A glutamate on a helix of the target, a DNA gyrase inhibitor from an unclassified Parabacteroides, lay where the heavy and light chain loops of an antibody Fv met.

Target: MKSLQLNENLNLKAPKMLTLEAKQVIYLKLTGDYLTLDFHGAWNKLWQYVKDNKLFSAGIEHITIYHDDPKVTEVGKLRTDICLVLPKKAEPKGEIDVKTIERGKYAMFLYQGFYEHLGAVYGTIYAKWLPESGEKLWNYHCFEKYVNNSDNTAPEKLKTEIYVPIE

Starting Fv: VH: EVQLVQSGGGLVQPGRSLRLSCTASGFTISDEYMSWVRQAPGKGLEWVGFIGTWWGRETTEYAASVKGRFTISRDDSKSIAYLQMNSLKTEDTAVYYCTRFLDGIHYWGQGTLVTVSS VL: DVVMTQSPLSLPVTPGEPASISCRSSQSLYFFPEGDKLDWYLQKPGQSPQLLIYLVSRRFSGVPDRFSGSGSGTDFTLKISRVEAEDVGVYYCMQSYNPVRLTFGPGTKVDIK

Folding the sequences together gives this model.
Amino acid sequence: MKSLQLNENLNLKAPKMLTLEAKQVIYLKLTGDYLTLDFHGAWNKLWQYVKDNKLFSAGIEHITIYHDDPKVTEVGKLRTDICLVLPKKAEPKGEIDVKTIERGKYAMFLYQGFYEHLGAVYGTIYAKWLPESGEKLWNYHCFEKYVNNSDNTAPEKLKTEIYVPIE
Amino acid sequence: EVQLVQSGGGLVQPGRSLRLSCTASGFTISDEYMSWVRQAPGKGLEWVGFIGTWWGRETTEYAASVKGRFTISRDDSKSIAYLQMNSLKTEDTAVYYCTRFLDGIHYWGQGTLVTVSS
Amino acid sequence: DVVMTQSPLSLPVTPGEPASISCRSSQSLYFFPEGDKLDWYLQKPGQSPQLLIYLVSRRFSGVPDRFSGSGSGTDFTLKISRVEAEDVGVYYCMQSYNPVRLTFGPGTKVDIK
């Protein structure tokens, strides 16, 4: 093989293997079909919380946690956490809660492109990469991290990191 | 080069069925969001339905006016999307477009006329 | 469903003059991290619709710079700085805030006087 490409149509390459330290997040829970969830409302509430509690700082990360395998879980029961990683300590308030993403090993996939293709990216990772990788999936959630945003980046240049937990 | 080439259509009586086909080239349809959009003569654009896949799970959605009567599907190996239209009504008379959504509808098929008349 | 409205529905224009079309949505179209999910399409006589502008203000490939879009939230505007004869047709706004359930505005017919 002359290329590290996992899916050439998506320009998806082999992952980087890394260990992440624990991260504190504030988050909102959403349930239902991923394609119909109100991500916009959730992000707005989280940023309002950050503003109201003077928690704004450098290093805040936007992540989404997926708890369920959509191939086997009924669509109305799919669980999603919309999260901000905060350097500063935060307290639960109302529907916003706090938790720690545990230290662990991950395969990290960098995807650049349109968000409409993320479903195909996950499909490639779990159907193609994982069976051939020799890695064993940790019974933990995967998450995605948004590296940039549309304010100054065209949609086809948006970068998303996908973290798959491994043992 | 991305192309969406449509076939099927024609004149049918109310209550009958018709299947429209949309052959895609230049992309992998299983990776994409696709929709059907129709336009009745002299009228505006009306979204009909959607098909897409997220993490191996296929999702379809339909406009209220066609739900229960129309079915969207695709054959990934042949690169063809289908619109199965059952229990057709005169109100379904329109040009039907298959489309590829990629942050906006970048690609439209050429359109297929369906006429439902007694 | 998100309801889209347009004003005016008919817009006679003189070549060389500016034109402006308004679009309103029944809810905010802002979707993090992509932005406001509002597009503009032109359907020229006898043709399939074609994308002009996506994400409010981003011109699609090949679209002349006399077309510009602006707005946010629920209120959006398409402007043509100098209308040309080839700009005749019906202009539609469309929301893709819910990409599995798109909705179009009713259209604005632009004609030359």

All structures and binding outcomes here were computed, and none was measured. H: and L: mark the binder's heavy and light chains, target residues have no prefix, and numbering is sequential along each chain.

The glutamate, Glu116, was bordered by H:Tyr33, H:Phe101, H:Asp103 and L:Glu34. In CDR-H2, H:Trp54 and H:Trp55 lay against Tyr66 and Tyr122, while CDR-L1 reached His40, Trp43 and Ser150.

The first round tried H:R57W, and the variant's predicted grip on the target was looser than before. The arginine, in CDR-H2, had hydrogen-bonded to the Pro70 backbone and rested on Val75. The variant could not be placed reliably, but a rigid indole probably lacked the reach of that flexible hydrogen-bond donor.

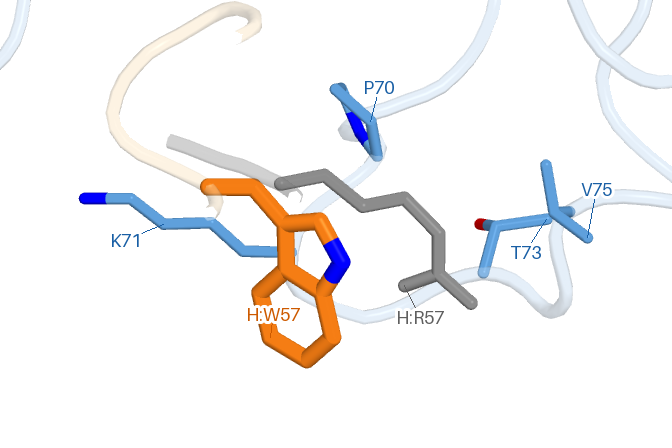
H:R57W beside Pro70, Lys71, Thr73 and Val75, with the old side chain gray, the new one orange and target residues blue. These views use one predicted model apiece and draw its polar contacts as dashes; the text goes by what most predictions agree on, which may be fewer bonds.

The sequence containing H:G56R, H:T59N and L:F31I was predicted to bind far more loosely. H:Gly56 had grazed Lys71, H:Thr59 had leaned on Leu35, and L:Phe31 had met Phe39. With no dependable model of the new complex, the loss could not be assigned to any one replacement.

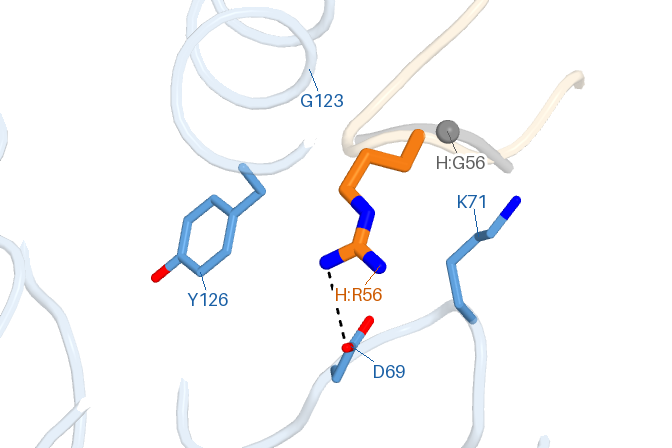
H:G56R with target residues Asp69, Lys71, Gly123 and Tyr126.

Checked in silico, L:F32A looked like a major downgrade. This CDR-L1 phenylalanine had nestled against Trp43, His62 and Tyr146. The variant's binding mode was uncertain, but a methyl group presumably left much of that aromatic patch uncovered.

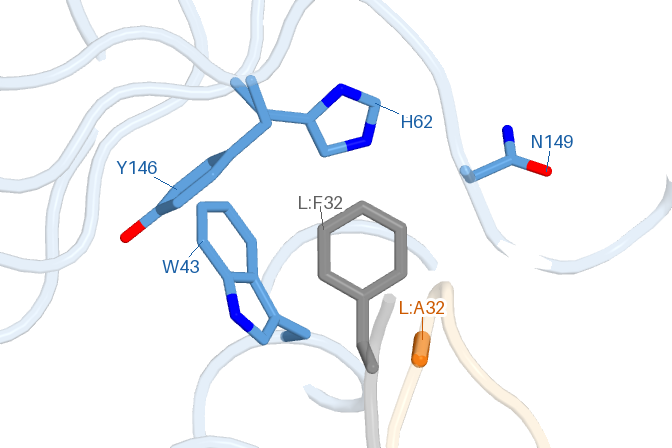
L:F32A, overlaid on the earlier pose, near Trp43, His62 and Tyr146.

Computed binding strength for H:G56N was far lower than for the working design. The glycine's glancing contact with Lys71 did not explain this, and no trustworthy pose emerged. Since the variant with arginine here also fared badly, the loop may have needed glycine's small size or backbone freedom.

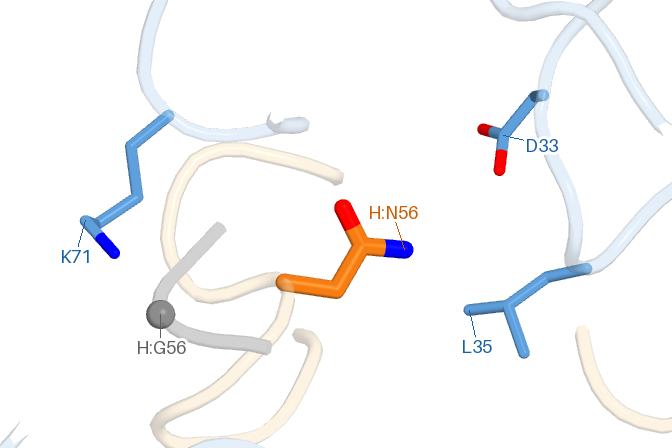
H:G56N, overlaid on the earlier pose, near Asp33, Leu35 and Lys71.

With H:D103N, the modelled grip was tighter, and this variant became the working design. The CDR-H3 aspartate had touched Phe114 and Pro155 and made a backbone hydrogen bond to Glu116, while holding its negative charge near that glutamate. Asparagine kept these contacts, and H:Leu102 now reached Glu116 too. A neutral amide of similar shape likely relieved the repulsion without disturbing the fit.

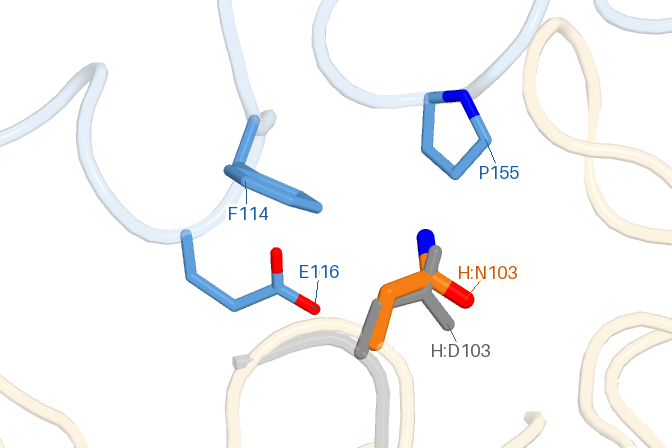
H:D103N among target residues Phe114, Glu116 and Pro155.

The sequence carrying L:P33Y bound far more loosely in the prediction. Proline had sat against Tyr115, Tyr146 and Asn149, with its backbone hydrogen-bonded to Ser150. Tyrosine may have crowded that spot or relaxed the turn, though the structure was too uncertain to tell.

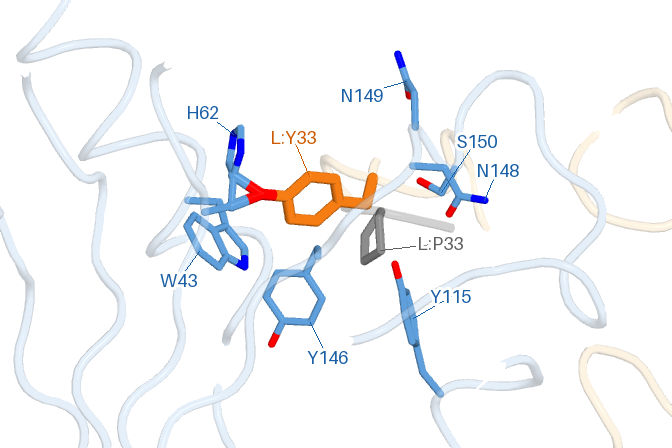
L:P33Y with target residues including Tyr115, Tyr146, Asn149 and Ser150.

H:D31N, H:F101L and H:N103D, assessed together by computation, amounted to a steep downgrade. The Fv shifted: H:Asn31 lost Ala120, H:Leu101 lost Glu116, and H:Asp103 kept only Phe114. H:Glu32 also gave up its hydrogen bond to His117, and H:Leu102 left Phe114 and His117. The restored negative charge plausibly contributed, but its share was not isolated.

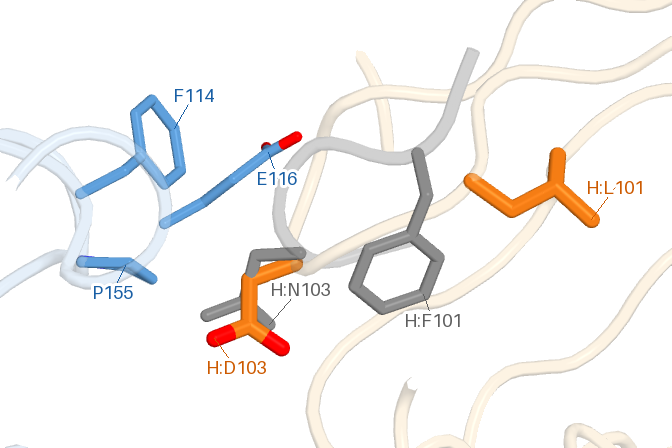
H:N103D and H:F101L near Phe114, Glu116 and Pro155.

Predicted binding strength for L:F32P fell far below that of the working design. Proline merely brushed Asp151, abandoning Trp43, His62 and Tyr146. L:Phe31 lost Phe39 and L:Pro33 lost its hydrogen bonds to Ser150, while L:Tyr30 picked up Asp151 and L:Pro33 picked up Leu158. Together with the alanine result, this suggested that the aromatic patch needed a large ring.

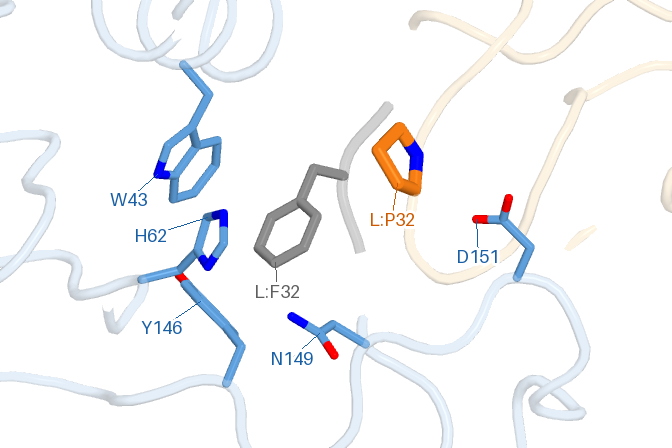
L:F32P beside Trp43, His62, Tyr146 and Asp151.

Combining H:F101L, H:N103D and L:Y97K gave a much looser expected grip. The heavy chain positions had both contacted Glu116, while L:Tyr97 in CDR-L3 had hydrogen-bonded to Asp38 and lain against His40. Renewed repulsion from Glu116 was again a candidate cause, but no convincing complex was available to examine.

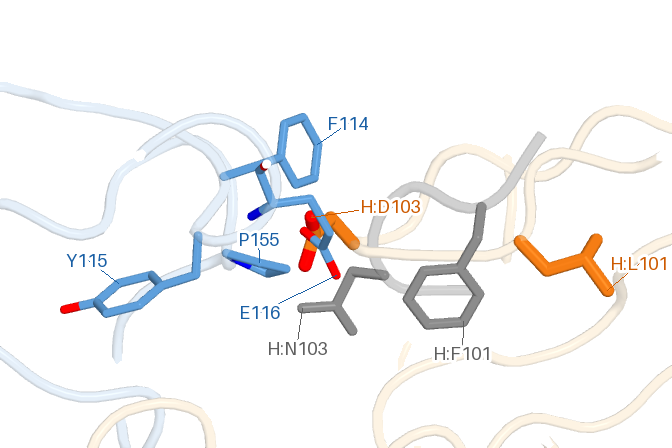
H:N103D and H:F101L, overlaid on the earlier pose, near Phe114, Tyr115, Glu116 and Pro155.

The sequence containing H:Y33S was computed to bind much more loosely. This CDR-H1 tyrosine had spanned Leu35 and Glu116 in the working design. Serine was probably too short to do the same, although its placement remained unresolved.

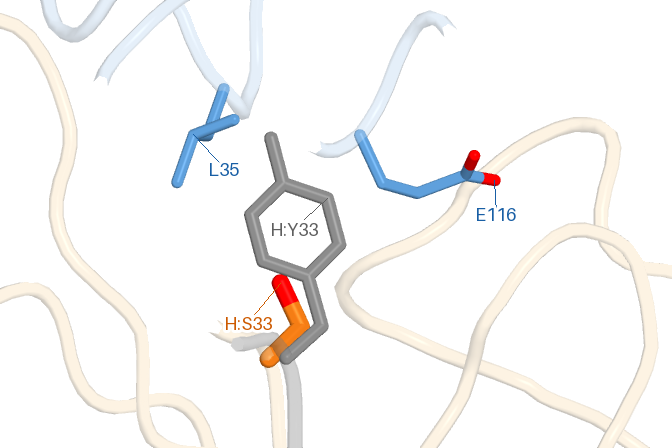
H:Y33S, overlaid on the earlier pose, with Leu35 and Glu116.

An in silico check of H:W54L, H:L102Y and L:E34W indicated a severe downgrade. H:Trp54 had covered Tyr34, Leu35, Leu118 and Gly119, H:Leu102 had touched Phe114, Glu116 and His117, and L:Glu34 had engaged Tyr115 and Ser150. Lacking a credible pose, the round could not distinguish lost tryptophan surface from added bulk elsewhere.

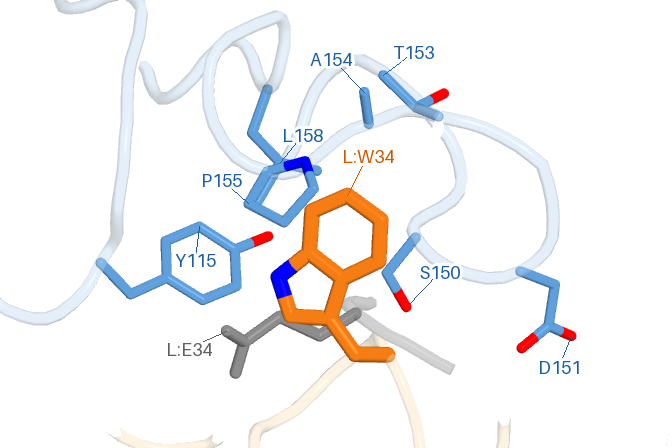
L:E34W with target residues including Tyr115, Ser150, Pro155 and Leu158.

Modelled binding strength for H:E32D seemed about level with the working design, and the replacement was not kept. The shorter aspartate retained the hydrogen bond from CDR-H1 to His117 but no longer pressed against that residue, suggesting that this packing mattered little.

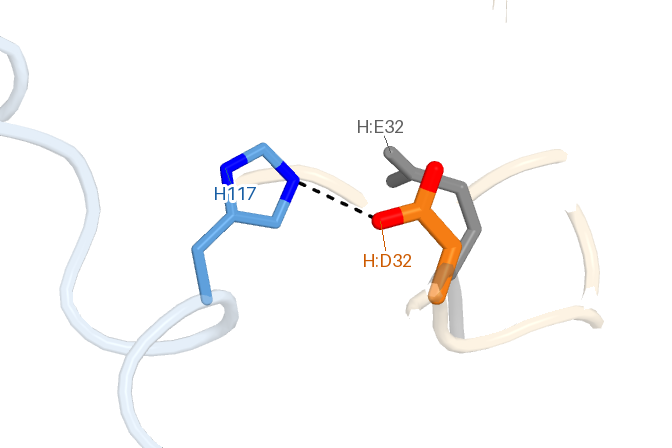
H:E32D next to target residue His117.

The variant with H:W55F, H:F101K and L:E34D had a far looser predicted grip. H:Trp55 had fitted among Tyr66, Pro70, Tyr122, Tyr126 and Cys142, with a main-chain hydrogen bond to Gly119. H:Phe101 had touched Glu116, and L:Glu34 had met Tyr115 and Ser150. A smaller ring may have underfilled the tryptophan's site, but the simultaneous changes and an unsettled structure left that open.

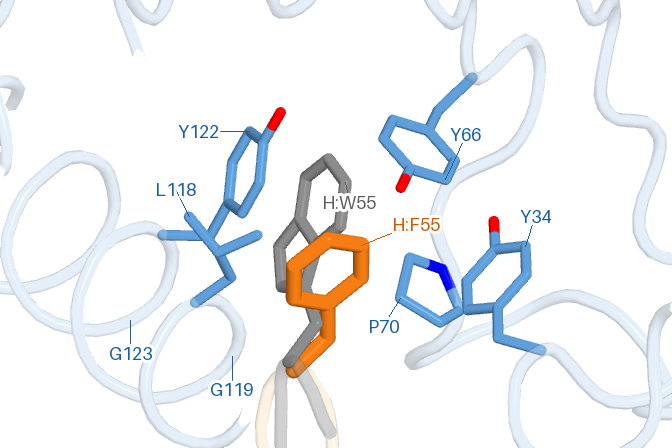
H:W55F among target residues including Tyr34, Tyr66, Pro70 and Tyr122.

The sequence containing L:Y97V was predicted to bind more tightly and became the working design. Valine stayed against His40 but gave up tyrosine's hydrogen bond to Asp38, and L:Pro33 lost contact with Tyr115. These losses did not explain the gain, though the Asp38 bond appeared dispensable.

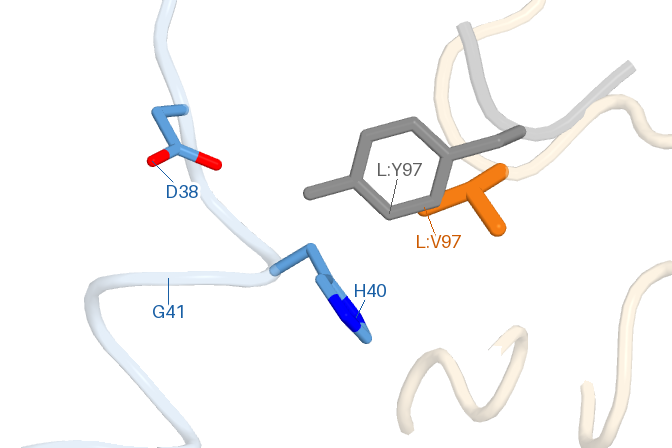
L:Y97V beside Asp38, His40 and Gly41.

Checked computationally, H:Y33F, H:F101L and H:H106Y together looked like an upgrade and were carried forward. H:Phe33 still spanned Leu35 and Glu116, H:Leu101 still met Glu116, and neither residue at H:106 made a lasting target contact. His117 exchanged H:Glu32 for packing with H:Ile29 and a hydrogen bond with H:Asn103. H:Thr28 gained a backbone hydrogen bond to Asn9, while H:Leu102 left Phe114. No single replacement could be credited, but H:F101L, previously tried only alongside H:N103D and other changes, was evidently tolerated here.

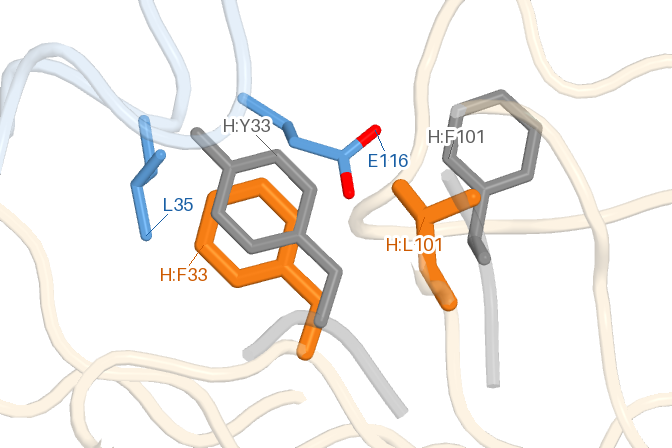
H:Y33F and H:F101L with target residues Leu35 and Glu116.

That variant was the best overall, combining H:Y33F, H:F101L, H:D103N, H:H106Y and L:Y97V, and was predicted to bind far better than the starting Fv.

Final Fv: VH: EVQLVQSGGGLVQPGRSLRLSCTASGFTISDEFMSWVRQAPGKGLEWVGFIGTWWGRETTEYAASVKGRFTISRDDSKSIAYLQMNSLKTEDTAVYYCTRLLNGIYYWGQGTLVTVSS VL: DVVMTQSPLSLPVTPGEPASISCRSSQSLYFFPEGDKLDWYLQKPGQSPQLLIYLVSRRFSGVPDRFSGSGSGTDFTLKISRVEAEDVGVYYCMQSVNPVRLTFGPGTKVDIK

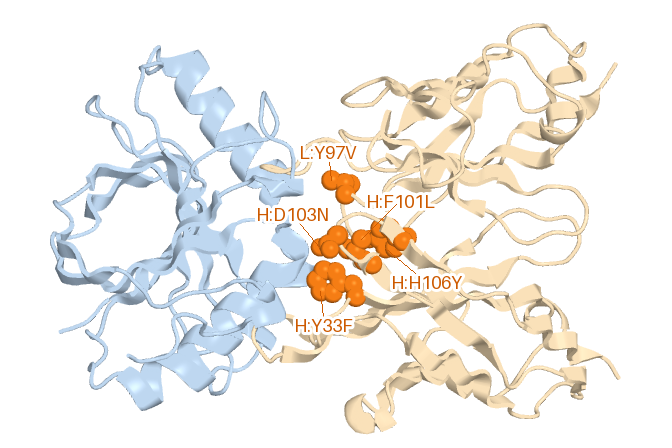
The whole final complex, with the target pale blue, the binder pale orange and side chains that differ from the start as orange spheres.

The predictions favored aromatic side chains against the target's aromatic patches and a neutral amide at H:103, beside Glu116. The clearest case for a ring was L:Phe32, against Trp43, His62 and Tyr146. H:Trp54 and H:Trp55 filled the region around Tyr66 and Tyr122, though neither was replaced alone. A ring also suited H:33, apparently with no need for a hydroxyl, whereas compact valine was preferred at L:97. H:Arg57 was worth keeping as a donor to the target backbone, as were H:Gly56 and L:Pro33, probably for loop shape. The predictions argued against an acid at H:103, small residues at L:32 or H:33, and bulkier replacements at H:56 or L:33.